# Substitutions in a minibinder against the molybdopterin synthase catalytic subunit

The target is the catalytic subunit of molybdopterin synthase from Gammaproteobacteria, an enzyme of molybdenum cofactor biosynthesis.

Target sequence: MFTLSLEPLEAEALKAKVINPQSGGFVAFEGWVRNHNQKKEVTELHYEAHEKLAVQVGNAIMQDAMNKFDINLAYCCHRVGRLAIGDMAIWVGVSSDHRKAAFAACEYILNQTKAKVPIWKNEFYQNGESGWVEANL

Starting binder, 73 residues: VRYTHGRYTIDLEPPEGRRIVRVYPINDPDGDPLIEAYYDRGKVDEDGLDDAQRAVYDKTQALIQYYIDELEQ

Predicted structure:
Amino acid sequence: MFTLSLEPLEAEALKAKVINPQSGGFVAFEGWVRNHNQKKEVTELHYEAHEKLAVQVGNAIMQDAMNKFDINLAYCCHRVGRLAIGDMAIWVGVSSDHRKAAFAACEYILNQTKAKVPIWKNEFYQNGESGWVEANL
Amino acid sequence: VRYTHGRYTIDLEPPEGRRIVRVYPINDPDGDPLIEAYYDRGKVDEDGLDDAQRAVYDKTQALIQYYIDELEQ
Repeated sequence: MFTLSLEPLEAEALKAKVINPQSGGFVAFEGWVRNHNQKKEVTELHYEAHEKLAVQVGNAIMQDAMNKFDINLAYCCHRVGRLAIGDMAIWVGVSSDHRKAAFAACEYILNQTKAKVPIWKNEFYQNGESGWVEANL
Repeated sequence: VRYTHGRYTIDLEPPEGRRIVRVYPINDPDGDPLIEAYYDRGKVDEDGLDDAQRAVYDKTQALIQYYIDELEQ
């Protein structure tokens, strides 16, 4: 399942969505706001999304991952709005019988989300400039 | 008709005309497009896109399709 959140992401609550007794492994990725990009000091990020299409495209990616990899549960949540340094921008979690599928699916979901989901990052810099950039996580 | 999302501007010629979609960088919307393709019956012609153009298309495809569908109603 793929969701957007205007609220801070809570890793333990998100992990609970993929816990199940059939899984022997769990893999998660947390993307955090860094204080720098391209040798510039970053002060904050703004994530904007086309909400309806982001959820639609994101859920298609999650279904593709469920079909392509031998996994039990997968969840992805992307934060939108204004984020401070150190805030979690994205959480991806996968549970599976065995670790190899969980690692592969987690990476697949992250790469496909970055490439295809209509979510854009506007970085703000110490000098007062800003710019729309690729969502590198 | 133009739609701006993040680092891209999407320009759709209407279905009654040449049926062309163009994607421009936000900082050069009057220059050369990053991609230019025909669309027909709600589908964009993806043939001939190189790897860099495919990356741009992958990120904008859902928006392009959404706006094509809106214009054809």

The site on the target combines strand residues (Glu48, Ala49, Ile119, Trp120, Trp132), helical residues (Leu53, Val57, Lys114 to Lys116) and adjoining loops, which include His50, Val117 and Pro118.

In the starting binder, His5 on the first strand rests against target Trp120, while Arg7 in the following loop meets Trp132 and forms a salt bridge with Glu134. From the binder's helix, Asp58 contacts target Lys116, Lys59 hydrogen-bonds to the target backbone, and Leu63 and Tyr66 both meet target Leu53.

All structures and effects described here come from computation, with no experimental measurement. Each round modifies the best design so far, called the reference, and is compared with it. Substitutions always refer to the binder.

## Round 1

For p.His5Phe with p.Arg7Pro, the predicted call is better. Phe5 keeps the histidine's contact with target Trp120 and adds Glu48, Ala49 and His50. Pro7 gives up the salt bridge but lies against both target tryptophans, and binder Tyr8 now also reaches Trp120. Nonpolar rings appear to suit this aromatic patch, although neither substitution is tested alone. Both are carried forward.

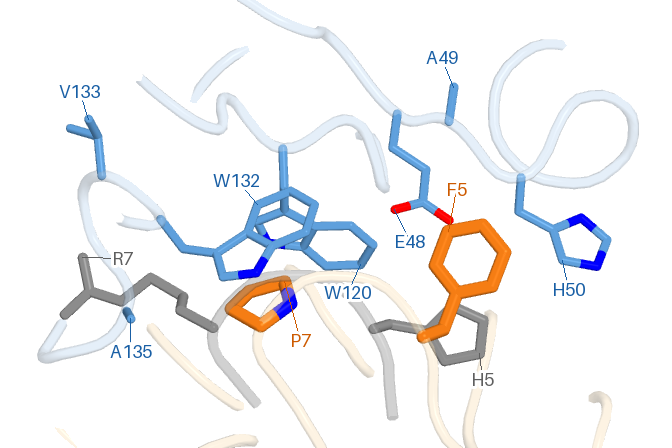
The p.Arg7Pro and p.His5Phe substitutions, with old side chains in gray, new ones in orange and target residues, including His50, Trp120 and Trp132, in blue. Throughout, dashed lines are the polar contacts of just the one model drawn; the description keeps to bonds found in a majority of the models.

## Round 2

The computed effect of p.Gly6Ser with p.Tyr66His on binding is unfavorable. Ser6 settles against target Trp132, which the loop glycine only grazes, but binder Phe5 loses target Glu48. His66 still meets target Leu53. The loop may need glycine's flexibility, or the smaller, polar histidine may be a poorer partner for leucine. The reference stands.

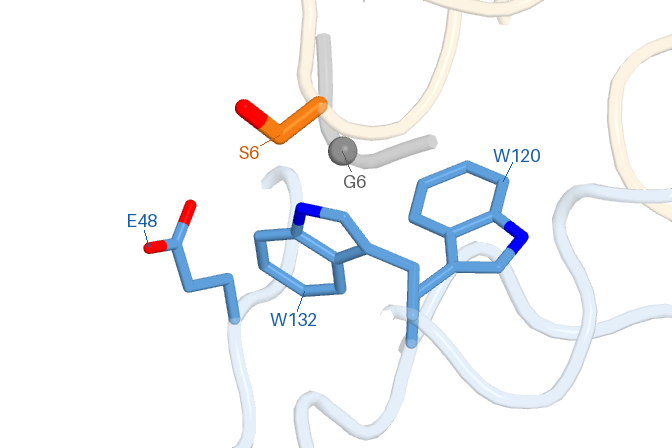
The p.Gly6Ser substitution beside target Glu48, Trp120 and Trp132.

## Round 3

The variant carrying p.Phe5Tyr and p.Lys59Glu is predicted to bind far less tightly than the reference. It cannot be placed reliably on the target and is dropped. In the reference, Lys59 hydrogen-bonds to the backbone of target Lys114 and Ile119. A glutamate side chain cannot donate such bonds to carbonyl oxygens, a plausible cause, though the added hydroxyl at position 5 may also interfere.

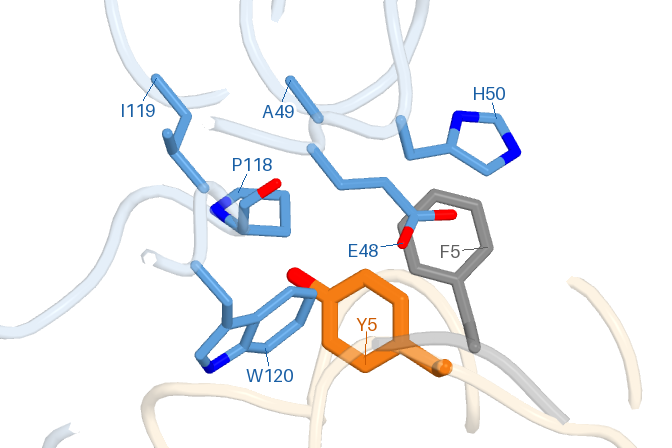
The p.Phe5Tyr substitution, laid onto the earlier design's pose, near target Glu48, Ala49, His50 and Trp120.

## Round 4

With p.Pro7Arg and p.Pro15Tyr, the binder is expected to associate less readily than the reference. The restored Arg7 touches target Trp120 but loses Trp132 and does not recover its original salt bridge. Loop position 15 makes no lasting target contact with either side chain. This fits a preference for proline at position 7, although removing Pro15 could affect the fold. Neither change is kept.

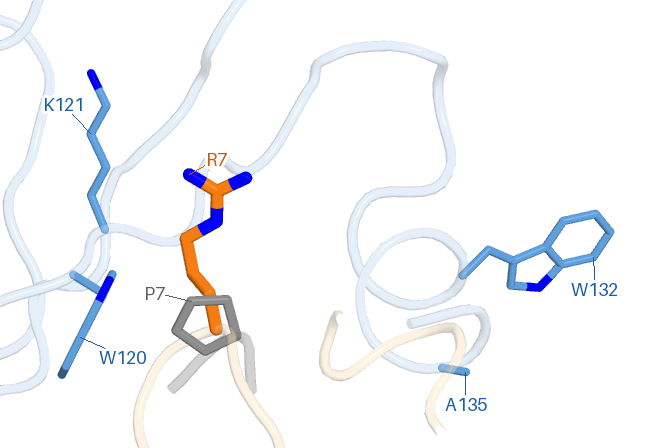
The p.Pro7Arg substitution with target Trp120, Lys121, Trp132 and Ala135.

## Round 5

For p.Asp58Glu with p.Leu63Thr, the computed verdict is far worse. No trustworthy arrangement of the complex emerges, and the reference is retained. There, Asp58 only brushes the target, whereas Leu63 sits against target His50, Leu53 and Trp120. Putting a short, polar threonine into that largely nonpolar patch is the likelier cause, but the two changes are not separated.

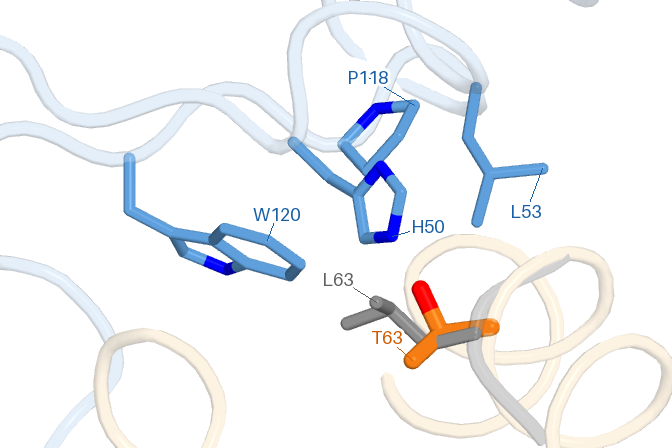
The p.Leu63Thr substitution among target His50, Leu53, Pro118 and Trp120.

## Round 6

The modelled effect of p.Ala55Thr with p.Leu63Val on binding is unfavorable. Val63 keeps target His50 and Leu53 but trades Trp120 for Pro118, and binder Phe5 loses Glu48 and Ala49. Thr55 lacks alanine's faint contact with target Ala115. Valine may be too short, and both new residues are β-branched, which helices generally tolerate poorly. The pair is discarded.

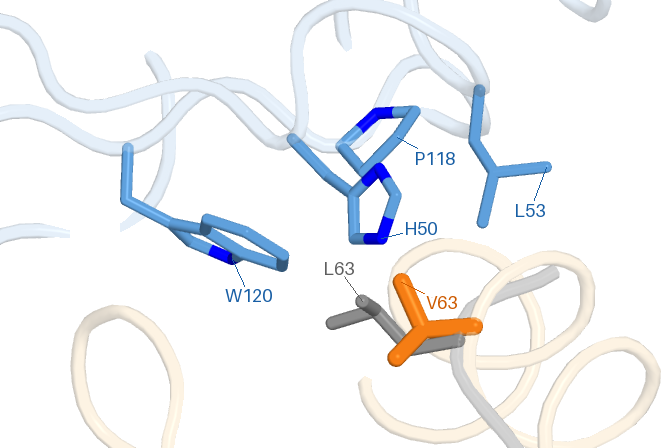
The p.Leu63Val substitution among target His50, Leu53, Pro118 and Trp120.

## Round 7

The complex with the p.Ala52Trp and p.Lys59Ile variant is predicted to be far weaker than that of the reference. Its geometry is unresolved, and the reference stands. Isoleucine has no amino group to continue the side-chain hydrogen bonds of Lys59. Tryptophan also adds considerable bulk at a helix position where alanine just reaches target Leu137, so either change could contribute.

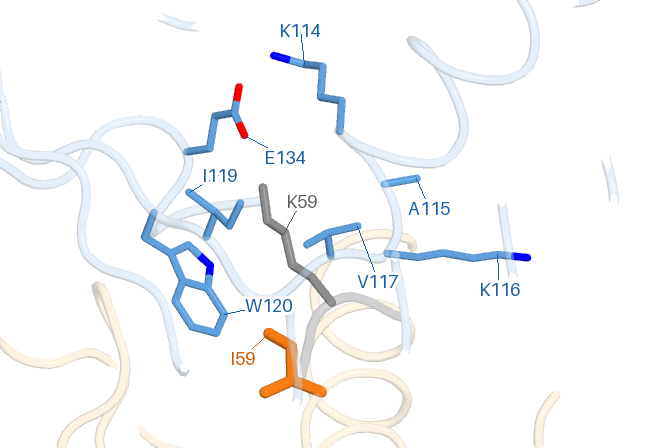
The p.Lys59Ile substitution, laid onto the earlier design's pose, near target Lys114, Ala115, Ile119 and Trp120.

## Round 8

With p.Phe5Trp and p.Leu63Trp, the binder is expected to associate far less readily. The model finds no dependable placement for it. Phe5 and Leu63 both contact target His50 and Trp120 in the reference, so two larger rings may overcrowd a shared surface. Neither is adopted.

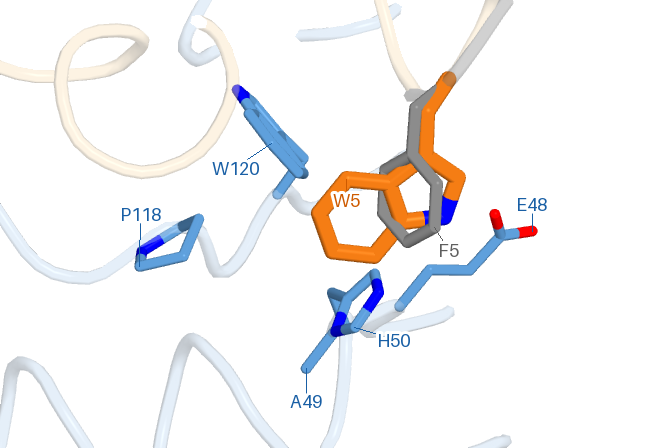
The p.Phe5Trp substitution near target Glu48, His50, Pro118 and Trp120.

## Round 9

For p.Pro7Tyr with p.Lys59Ile, the predicted call is far worse. The binder's position is again uncertain, so new contacts cannot be assigned. The variant removes both the proline that lies on target Trp120 and Trp132 and the lysine that bonds to the target backbone, and either loss could matter. The reference is unchanged.

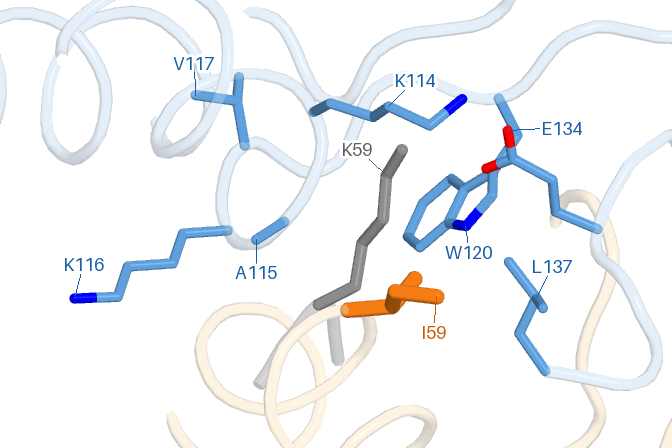
The p.Lys59Ile substitution, laid onto the earlier design's pose, near target Lys114, Val117, Trp120 and Leu137.

## Round 10

The computed effect of p.Asp58Ile with p.Ala62Leu on binding is strongly unfavorable. Both helix positions nevertheless gain contact: Ile58 leans on target Lys116, and Leu62 adds Val57 to alanine's contact with Leu53. These gains do not explain the result. Losing a negative charge near Lys116, or wedging a larger residue into a close fit, might. The pair is dropped.

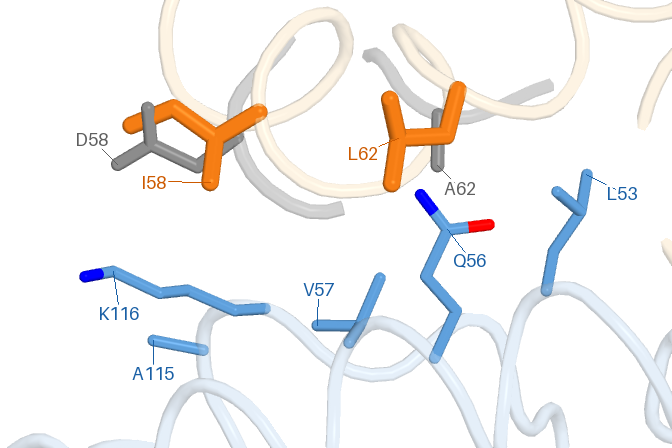
The p.Ala62Leu and p.Asp58Ile substitutions facing target Leu53, Val57 and Lys116.

## Round 11

The variant carrying p.Lys59Ile and p.Tyr66Phe is predicted to bind far less tightly than the reference. Ile59 still touches target Ala115 and Trp120 and makes a main-chain hydrogen bond with Ala115, but the bonds to Lys114 and Ile119 disappear. Phe66 preserves the contact with target Leu53. This suggests that nonpolar packing cannot replace the lysine's amino group, although the lost tyrosine hydroxyl may also count. Neither change is kept.

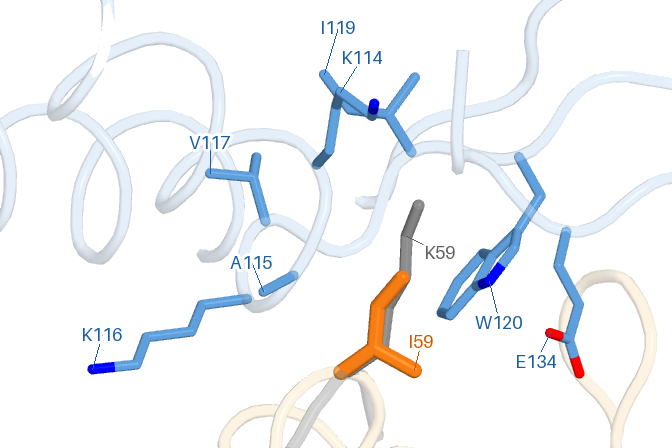
The p.Lys59Ile substitution with target Lys114, Ala115, Ile119 and Trp120.

## Round 12

With p.Ala37Leu and p.Ala52Lys, the binder is expected to associate more readily than the reference. Position 37, on the fourth strand, stays off the interface, and Lys52 only skims target Leu137, as alanine does. Binder Lys59 exchanges packing against target Ala115 for a main-chain hydrogen bond, and Leu63 gains target Pro118. The benefit may therefore be indirect. This variant becomes the reference.

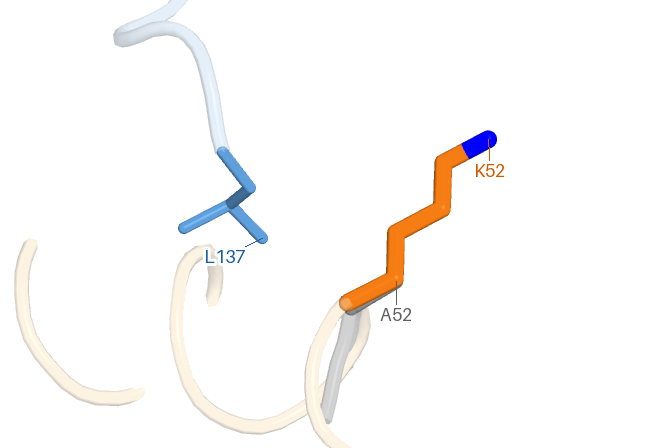
The p.Ala52Lys substitution beside target Leu137.

## Round 13

For p.Ile35Phe with p.Gln61Arg, the computed verdict is better. Neither strand position 35 nor helix position 61 holds a target contact before or after. Elsewhere, binder Tyr8 gains a hydrogen bond to the backbone of target Glu134, and Leu34 reaches target Leu137. Binder Lys59 regains packing with Ala115 while losing a hydrogen bond to Val117. A small adjustment in how the binder sits could account for the gain. Both substitutions are carried forward.

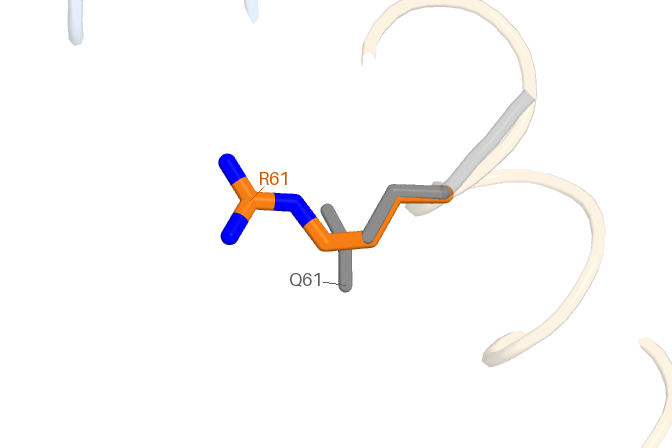
The p.Gln61Arg substitution, with no target residue near enough to be drawn.

## Round 14

The modelled effect of p.Ala55Asp with p.Tyr66Pro on binding is strongly unfavorable. No convincing complex forms in the model. Proline removes the ring that rests on target Leu53 and probably distorts the helix, while aspartate introduces a charge where alanine lightly meets target Ala115. The reference is retained.

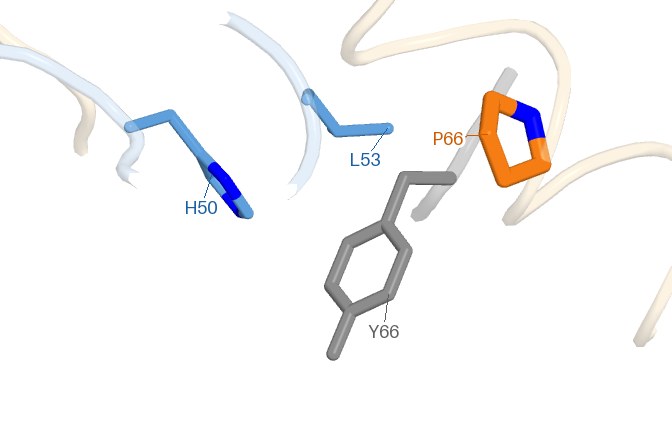
The p.Tyr66Pro substitution opposite target His50 and Leu53.

## Round 15

The variant carrying p.Asn27Asp and p.Asp50Ser is predicted to bind more tightly than the reference. Both positions lie in loops and lack persistent target contacts in either form. Binder Tyr8 shifts its hydrogen bond from the backbone of target Glu134 to that of Ala135, against which it also packs. Binder Gln53 replaces Val56 against target Leu137, and Lys59 loses its packing with Ala115. The effect seems indirect, and the variant becomes the reference.

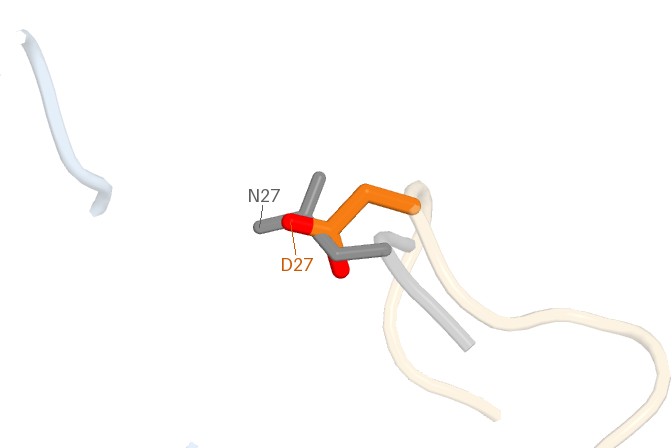
The p.Asn27Asp substitution, with no target residue close enough to show.

## Round 16

With p.Asp58Pro and p.Thr60Phe, the binder is expected to associate far less readily. Pro58 remains at the fringe of target Ala115 and Lys116. Phe60 meets target Leu137, whereas threonine only grazes Trp120. Binder Tyr8 and Val56 also gain Leu137, but Lys52 and Gln53 lose it, and the Tyr8 hydrogen bond returns to target Glu134. Proline within the helix, or the added bulk, may unsettle the fit. The pair is discarded.

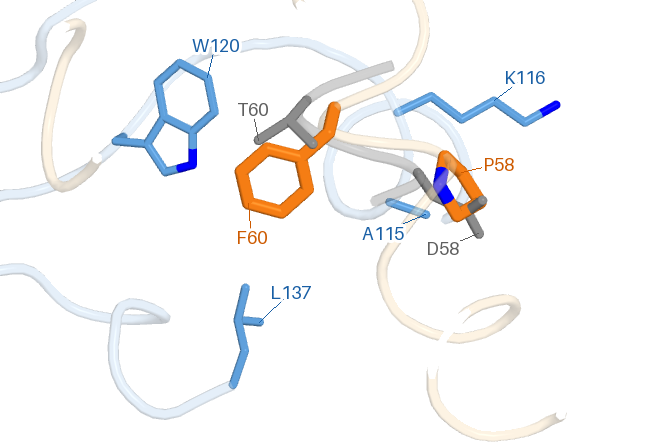
The p.Asp58Pro and p.Thr60Phe substitutions with target Ala115, Lys116, Trp120 and Leu137.

## Round 17

For p.Ile26Val with p.Tyr67Phe, the predicted call is far worse. Loop position 26 only brushes target Trp132 in either form, and helix position 67 has no stable target contact. Binder Lys59 loses its main-chain bond with target Ala115, while Val56 and Leu63 gain target Leu137 and Trp120, respectively. These shifts do not explain so large a decline, which might originate within the binder's fold. The reference stands.

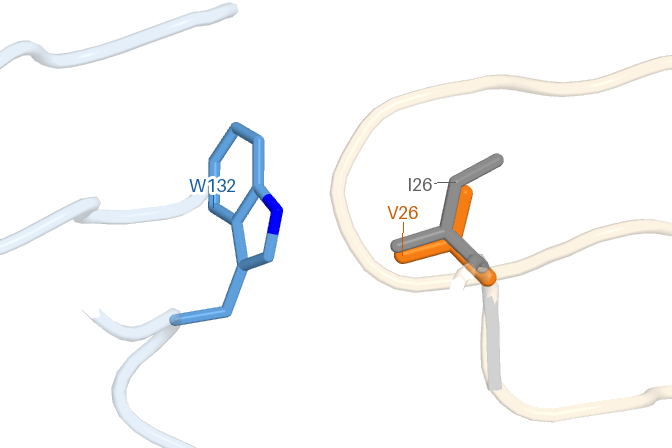
The p.Ile26Val substitution beside target Trp132.

## Round 18

The computed effect of p.Tyr38Pro with p.Asp47Ser on binding is essentially null. Neither strand position 38 nor loop position 47 engages the target before or after. The main-chain bond between binder Lys59 and target Ala115 is lost here too, suggesting that this bond alone is not decisive. The reference is kept.

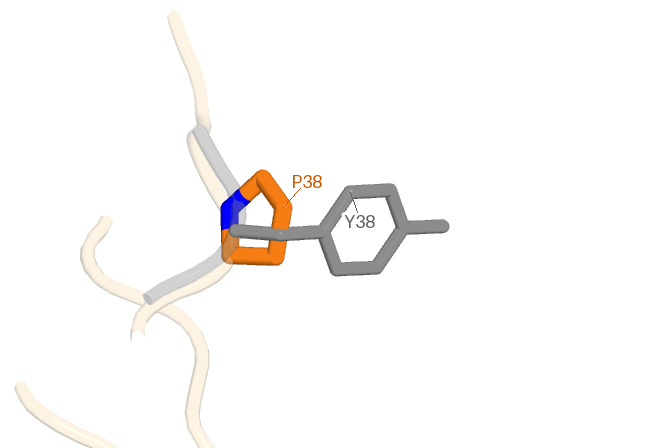
The p.Tyr38Pro substitution, with no target residue near enough to be drawn.

## Final design and target preferences

The best design is the Round 15 variant, which is predicted to be a far better binder than the starting design. It carries p.His5Phe, p.Arg7Pro, p.Asn27Asp, p.Ile35Phe, p.Ala37Leu, p.Asp50Ser, p.Ala52Lys and p.Gln61Arg, and its interface is modelled with confidence.

Final sequence: VRYTFGPYTIDLEPPEGRRIVRVYPIDDPDGDPLFELYYDRGKVDEDGLSDKQRAVYDKTRALIQYYIDELEQ

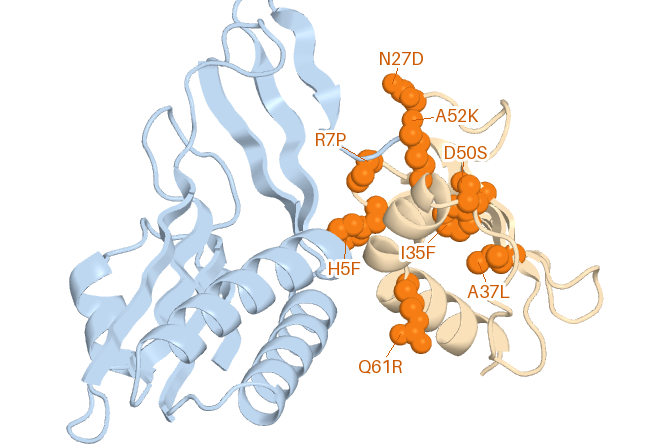
The whole final complex, with the target in pale blue, the binder in pale orange and side chains that differ from the start as orange spheres.

The predictions favor compact rings over the target's aromatic patch: binder Phe5 against His50 and Trp120, Pro7 against Trp120 and Trp132, and Tyr8 against Trp120 with a hydrogen bond to the Ala135 backbone. On the binder's helix, they favor Lys59 as a hydrogen-bond donor to the backbone of target Lys114 and Ile119. Around target Leu53, they favor a small Ala62, a medium-sized nonpolar Leu63 and an aromatic Tyr66. Binder Leu34, Lys52 and Gln53 complete the interface at target Leu137.

The predictions disfavor every tested variant that replaces Lys59, shrinks or enlarges Leu63, or puts proline into the helix, although paired substitutions leave individual contributions inferred. Added contact is no guarantee of improvement, and positions away from the interface deserve care, since changes there accompany both predicted gains and a large predicted loss.